Researcher: This site mixes an exposed tryptophan and other greasy side chains with a cluster of acidic groups, so a binder has to cover nonpolar surface without stranding charges. The target is a nucleotidyltransferase domain-containing protein from a Chloroflexota bacterium: MVRTPAQVRRLIREYVRALESMIQVERVILYGSYARGTPHEWSDIDVAVISRDFASKDQWSRQTMLAKADGVNPALRGAMIESLGYSVGEYTRAHRQSFLGEIKRTGKTVYKRRSPRKPNHKGQHRRA

The starting design is a helical minibinder of 83 residues: MSEEAKKLVKILKEAAKKPTSRGVKRLLIYEAIELEESELSGFLPDVKEIVNMIIDATQEFSKKKRKEIQEKILKLIEKIEKQ

Predicted starting complex, target first:
Amino acid sequence: MVRTPAQVRRLIREYVRALESMIQVERVILYGSYARGTPHEWSDIDVAVISRDFASKDQWSRQTMLAKADGVNPALRGAMIESLGYSVGEYTRAHRQSFLGEIKRTGKTVYKRRSPRKPNHKGQHRRA
Amino acid sequence: MSEEAKKLVKILKEAAKKPTSRGVKRLLIYEAIELEESELSGFLPDVKEIVNMIIDATQEFSKKKRKEIQEKILKLIEKIEKQ
Repeated sequence: MVRTPAQVRRLIREYVRALESMIQVERVILYGSYARGTPHEWSDIDVAVISRDFASKDQWSRQTMLAKADGVNPALRGAMIESLGYSVGEYTRAHRQSFLGEIKRTGKTVYKRRSPRKPNHKGQHRRA
Repeated sequence: MSEEAKKLVKILKEAAKKPTSRGVKRLLIYEAIELEESELSGFLPDVKEIVNMIIDATQEFSKKKRKEIQEKILKLIEKIEKQ
């Protein structure tokens, strides 16, 4: 089944919701055929999930969490989401020519955690 | 070896043939989660290493290097089989 961009974004929002019970998600980047606009009937929805909580976890732990999120909702189980997990440090330091570097250059950010709003009021400029 | 160990080896071999297959990778992870609470927990370090290498292979651009990783995975599976 080929999904529209709107359907893909809705599925990714559901996926982030499922992940948030286990980890804090900083960013999700869509890559592969859906990001390029060339999906076919059997295409995976390829995503990179960036989380501060992955810094202390090996690939086993990361992939276990990513797989468990698929089980939360029947729609996610059927969505064919293919996910890789990266820490914030890995995301920041990714070499341009690495796999993650290519995702950063050619992918589409489809979720980004909002920064907390700063509490300070920006006062009026006073002439004195 | 037990029927559960034979099932684990079969799943690992299937994952090694197509390390980029999401379906096979997910099945491997789901089956291996139960290892921590089973008599097969002694294989867990090797299974974790195999999963890490499968993820490395999915991120490898070089066909030659991907094949080298696949060969290392198969050797670890043989180690499990011989126990």

Modeller: Every structure and binding outcome here is a computer prediction, not a measurement. Each variant is compared with the baseline, the best design up to that point.

Researcher: What does R22K/L44P/I55M do? Binder R22 pairs with target D44 and touches M80 and E82. Binder L44 rests on target W60, and I55 on target Q59, Q63 and L84.

Modeller: It is predicted to weaken binding. K22 keeps the arginine's contacts, but P44 leaves W60 and M55 leaves L84. Lost nonpolar contact may be responsible, and proline can also disturb a helix.

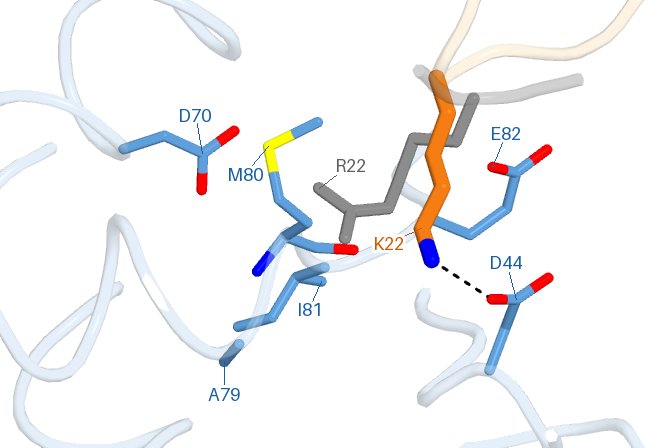
R22K near target D44, M80 and E82, with the old side chain gray, the new one orange and target residues blue. Only one of the repeated predictions is pictured each time, with dashes for its possible hydrogen bonds; a bond that most other predictions lack is treated as absent in the text.

Researcher: And R22K alone, replacing that same arginine beside target D44?

Modeller: The prediction is stronger binding, so this becomes the baseline. K22 lies against target D44 and E82 and forms a salt bridge with D46. Binder R26 gains a salt bridge to target E82, and Y30 a hydrogen bond to D70. Lysine's smaller tip may suit this acidic patch, and the earlier setback probably came from L44P, I55M or both.

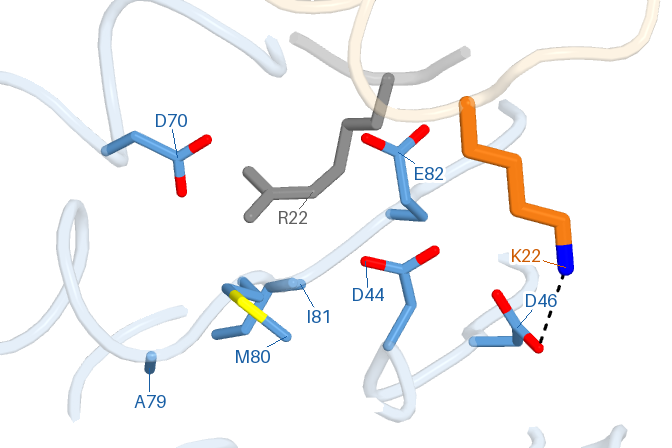
R22K with target D44, D46, M80 and E82.

Researcher: What about V47S? In this baseline, binder V47 has no lasting contact with the target.

Modeller: Predicted binding weakens. S47 makes no contact either, while binder L44 and N52 lose theirs with target W60. Valine may support the helix that faces this tryptophan, a job less suited to small, polar serine.

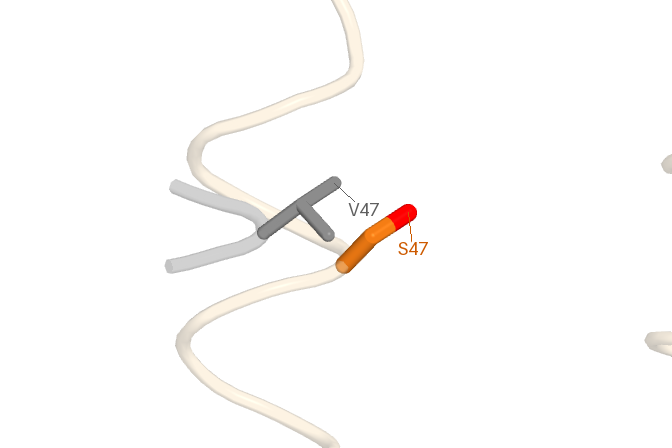
V47S, with no target residue close enough to draw.

Researcher: How does I29M/Q59M fare? Binder I29 touches target Q63 and T64. Binder Q59 lies against target L84, Y86 and F99, and hydrogen-bonds to Y86.

Modeller: The pair is predicted to strengthen binding and joins the baseline. M29 keeps the old contacts and extends to target W60 and A67, plausibly because methionine is longer and more flexible. Binder M59 stays on L84 and Y86 but gives up F99 and the hydrogen bond. The mutations come together, so neither can take the credit.

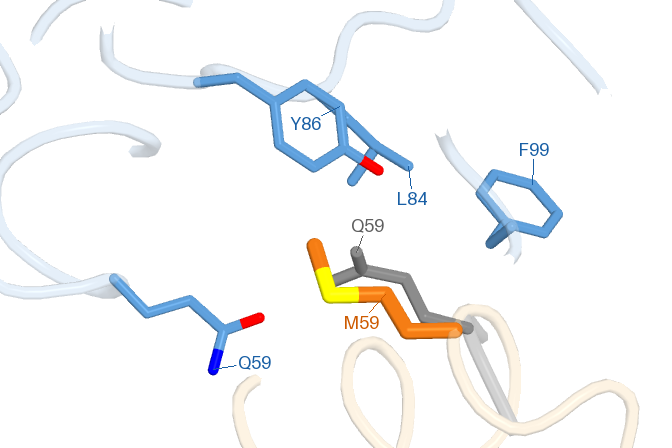
Binder Q59M with target Q59, L84, Y86 and F99.

Researcher: What happens with I55F, where the isoleucine meets target Q59, Q63 and L84?

Modeller: Predicted binding is about the same, and the baseline stays. F55 touches the same residues. Binder N52 gains a hydrogen bond to target D58, while binder K25 loses its links to Q63 and E82, so gains and losses may cancel.

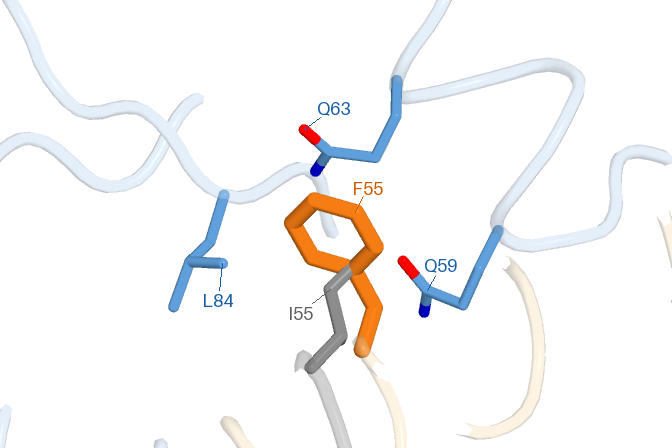
I55F with target Q59, Q63 and L84.

Researcher: Binder M53 makes no regular contact with the target. What does M53L do?

Modeller: It is predicted to weaken binding greatly. L53 stays clear of the target too, but the binder shifts: K22 loses target D46, and K25 moves from Q63 toward D70. Branched leucine may change the binder's internal packing.

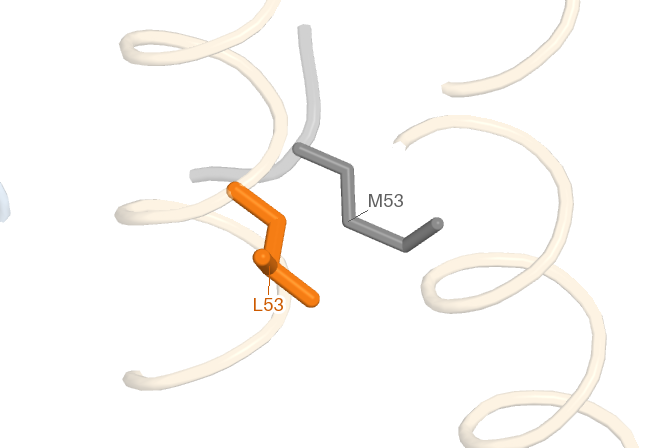
M53L, with no target residue within drawing range.

Researcher: And I69L, in the binder's fourth helix, where the isoleucine is also off the interface?

Modeller: Binding is much weaker in the prediction. L69 doesn't engage the target, yet binder K22 again loses D46, and K25 loses Q63. The contacts don't explain how so modest a swap causes this.

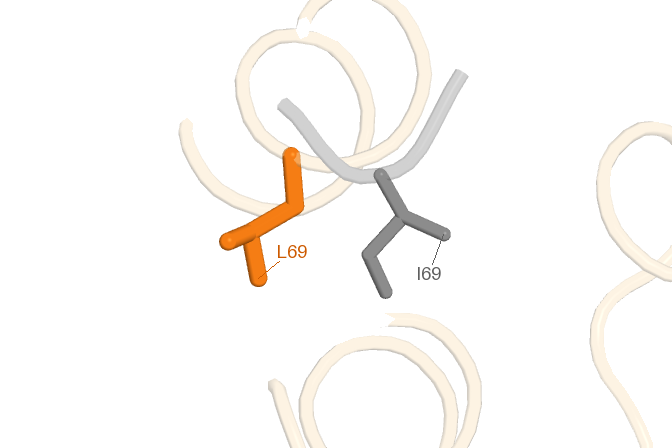
I69L, with the old binder laid onto the new pose and no target residue near enough to draw.

Researcher: What about A32V/L40F/I80L? Binder A32 touches target W60, while L40 and I80 have no stable target partners.

Modeller: A large loss of binding is predicted. V32 still meets W60, and the other two remain out of contact. The binder moves, breaking the salt bridge from K22 to target D46. Added bulk or altered internal packing could be the cause, but no single mutation can be blamed.

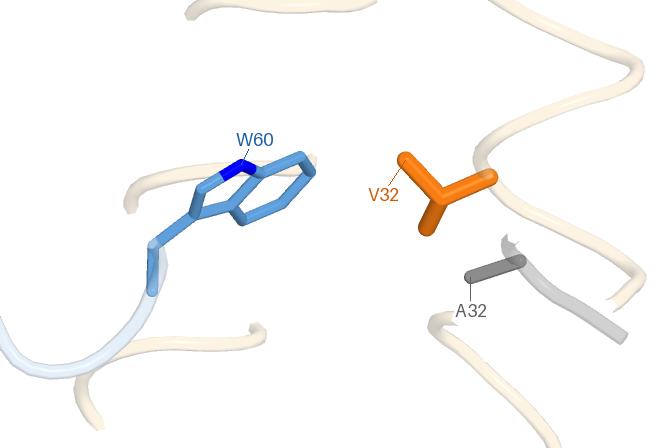
A32V beside target W60.

Researcher: How about K25H/I55A/F61W? Binder K25 bonds to target Q63, E82 and the S83 backbone. I55 covers target Q59, Q63 and L84, and binder F61 lies on S98, F99 and E102.

Modeller: Predicted binding falls sharply. The binder cannot be placed reliably, so there are no new contacts to read. Histidine is shorter than lysine and mostly uncharged, alanine covers little surface, and tryptophan needs more room; any of these could contribute.

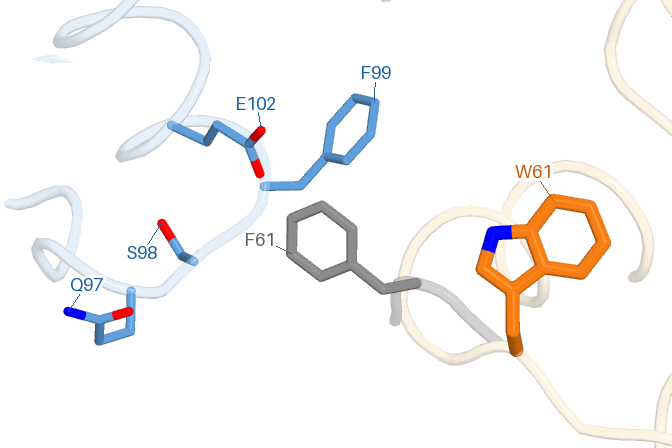
F61W, with the variant laid onto the earlier design's pose beside target Q97, S98, F99 and E102.

Researcher: What does Y30D/K48L do? Binder Y30 spans target A67, D70, G71 and R77 and hydrogen-bonds to D70. Binder K48 leans on target W60.

Modeller: This is predicted to weaken binding severely, and no trustworthy arrangement emerges. Aspartate would replace a broad ring with a negative charge near target D70, a plausible penalty, though K48L may share the blame.

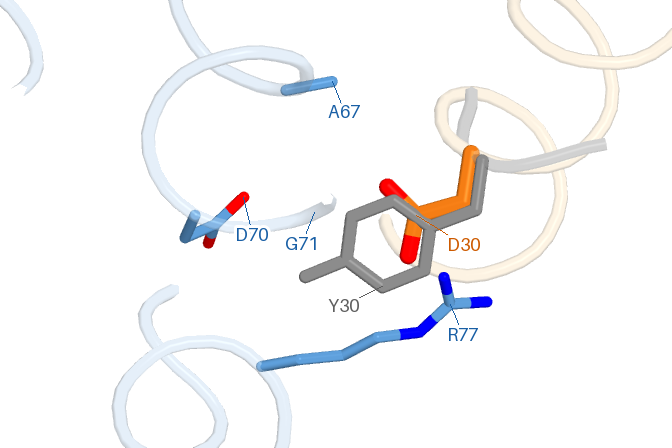
Y30D, with the variant laid onto the earlier design's pose beside target A67, D70, G71 and R77.

Researcher: And V47S on the present baseline, where the valine still lacks a consistent target contact?

Modeller: This time the predicted weakening is large. S47 stays off the target, while binder R26 loses its salt bridge to target D44 and Y30 loses A67. These distant effects fit a structural role for the valine.

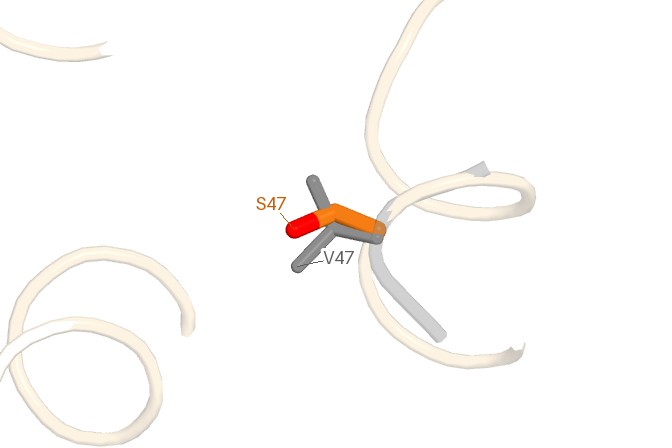
V47S, with the old binder laid onto the new pose and no target residue close enough to show.

Researcher: What about I55F/M59Q/F61M? Binder I55 touches target Q59, Q63 and L84, binder M59 touches L84 and Y86, and binder F61 touches S98, F99 and E102.

Modeller: Together they are predicted to strengthen binding, and all three enter the baseline. F55 keeps the isoleucine's partners, and binder N52 bonds to target D58. The restored binder Q59 regains F99 and the hydrogen bond to Y86. M61 holds S98 and F99 but releases E102.

I55F alone made little difference, so the benefit probably involves the other mutations or the combination. Glutamine may suit a spot offering both aromatic surface and a hydroxyl group.

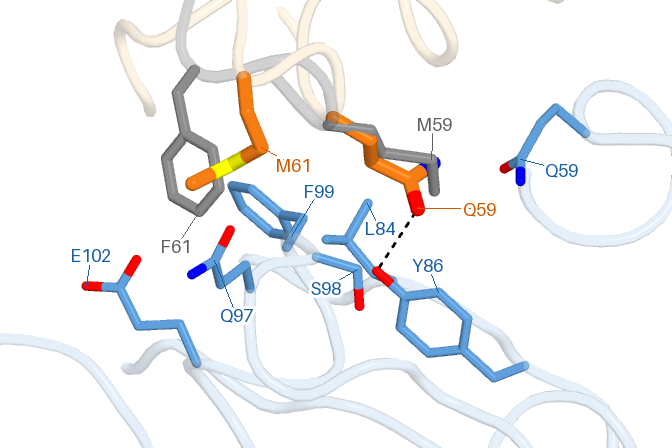
F61M and M59Q with target L84, Y86, S98, F99 and E102.

Researcher: How does K25R/A32V/V47S fare? Binder K25 now only grazes target E82, and both A32 and V47 touch target W60.

Modeller: The prediction is much weaker binding. R25 brushes target L84, V32 stays on W60, and S47 loses it. Binder Y30 also slips from target D70 and R77. V47S is a reasonable suspect given its effect alone, although the others may contribute.

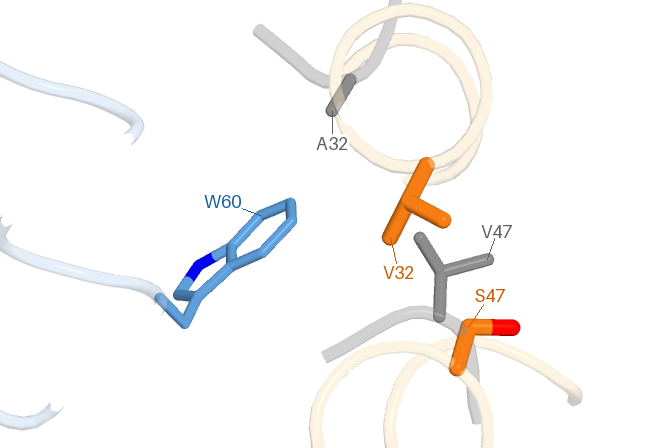
A32V and V47S with target W60.

Researcher: And L40F/T58V? Binder L40 sits in a loop with no regular target contact, and T58 just brushes target F99.

Modeller: They are predicted to weaken binding substantially. F40 finds no partner, and V58 only skims target L84 and F99. Binder R26 loses its salt bridges to target D44 and E82. The extra nonpolar surface seems to gain little, but the contacts don't show why those bridges break.

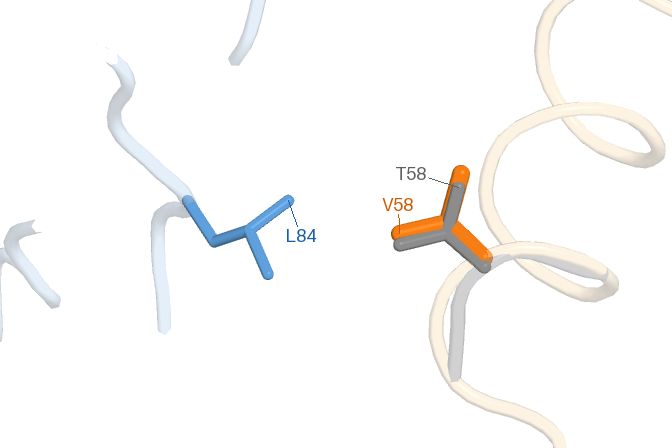
T58V near target L84.

Researcher: What does K25R do alone, starting from that faint contact with target E82?

Modeller: It leaves predicted binding essentially unchanged and isn't kept. R25 forms a salt bridge with E82, but binder R26 already pairs with that acid, so another partner may add little. This also points toward A32V or V47S in the earlier triple mutation.

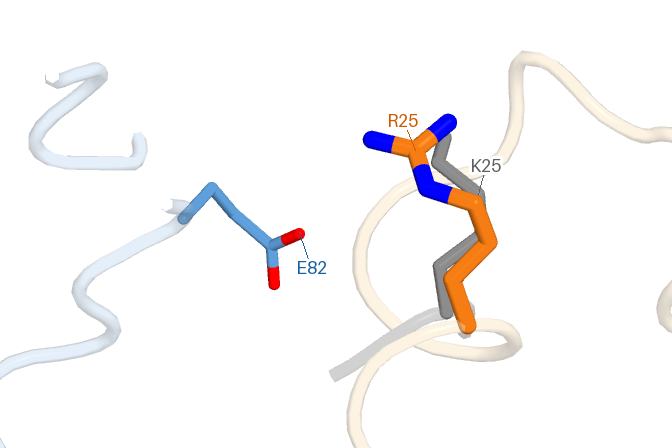
K25R with target E82.

Researcher: What about M53L on this baseline, with the methionine still away from the target?

Modeller: Once again, predicted binding drops steeply. L53 makes no lasting contact, while binder R26 loses its bridges to target D44 and E82, and Y30 its hydrogen bond to D70. Methionine may help hold the binder's helices in alignment.

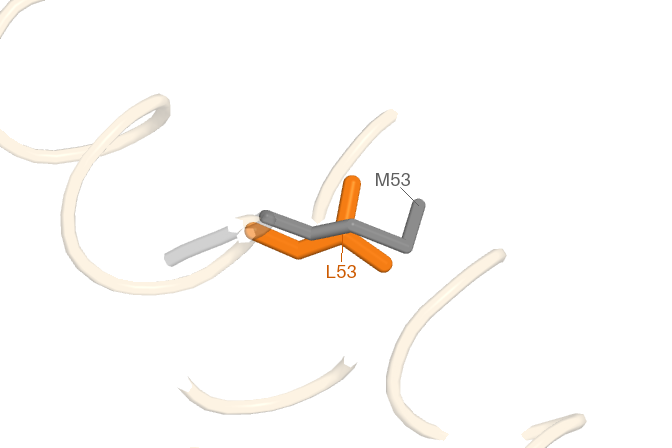
M53L, with no target residue near enough to draw.

Researcher: How about L44M/F55L? Binder L44 rests on target W60, and F55 on target Q59, Q63 and L84.

Modeller: The pair is predicted to weaken binding greatly. M44 still touches W60, but L55 no longer reaches L84, and binder N52 loses target D58. Shape may matter at position 55, since isoleucine and phenylalanine both reach L84, though L44M is not ruled out.

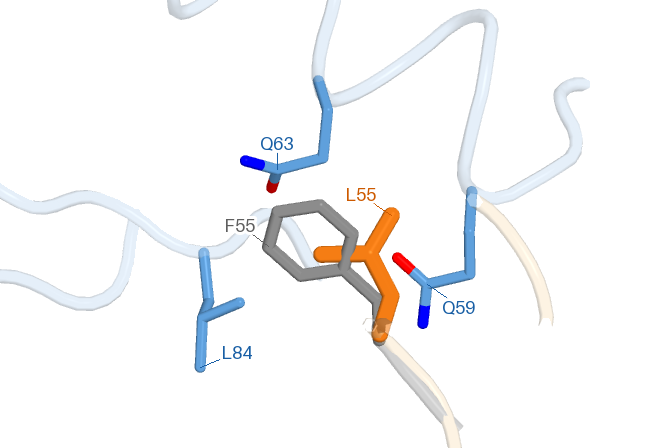
F55L with target Q59, Q63 and L84.

Researcher: And M61L, where the binder's methionine lies on target S98 and F99?

Modeller: No appreciable change in binding is predicted, so methionine stays. L61 keeps the same contacts, suggesting that this loop position accepts either nonpolar side chain.

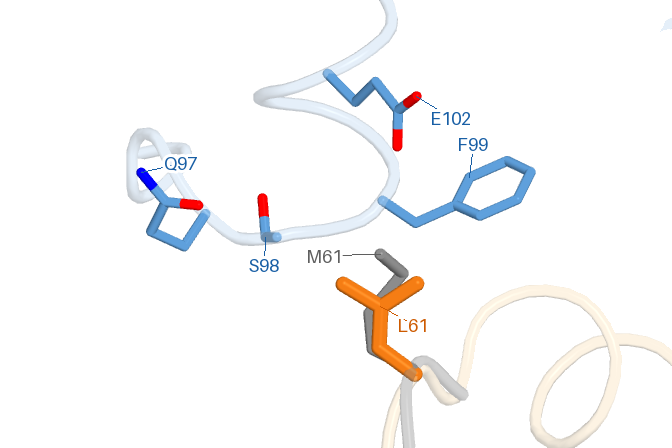
M61L with target Q97, S98, F99 and E102.

Researcher: Which design is best overall?

Modeller: The one carrying R22K/I29M/I55F/F61M. It has a confidently modelled interface and is predicted to bind much more strongly than the starting design: MSEEAKKLVKILKEAAKKPTSKGVKRLLMYEAIELEESELSGFLPDVKEIVNMIFDATQEMSKKKRKEIQEKILKLIEKIEKQ

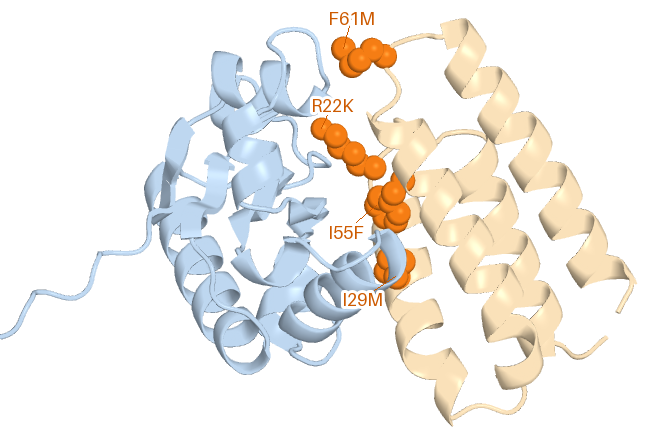
The final complex, with the target pale blue, the binder pale orange and side chains that differ from the start as orange spheres.

Researcher: So what does this target want from a binder?

Modeller: The predictions favor nonpolar cover around target W60, supplied by binder M29, A32, L44, V47, V51 and the stem of K48. They favor positive charges at binder 22 and 26, facing target D44, D46 and E82, with lysine preferred at 22. Binder Y30 offers a ring and a hydroxyl to target D70, while I33 covers T64, A67 and K68.

Along the third helix, the best design has N52 bonding to target D58, a large hydrophobic residue at 55 reaching L84, and glutamine at 59 bonding to Y86. Methionine or leucine at binder 61 suits target F99.

The predictions disfavor serine at binder 47 and leucine at 53 or 69, even when those positions don't touch the target. Proline at 44, aspartate at 30, valine at 32, phenylalanine at 40 and alanine or leucine at 55 also warrant caution, though they appear only alongside other mutations.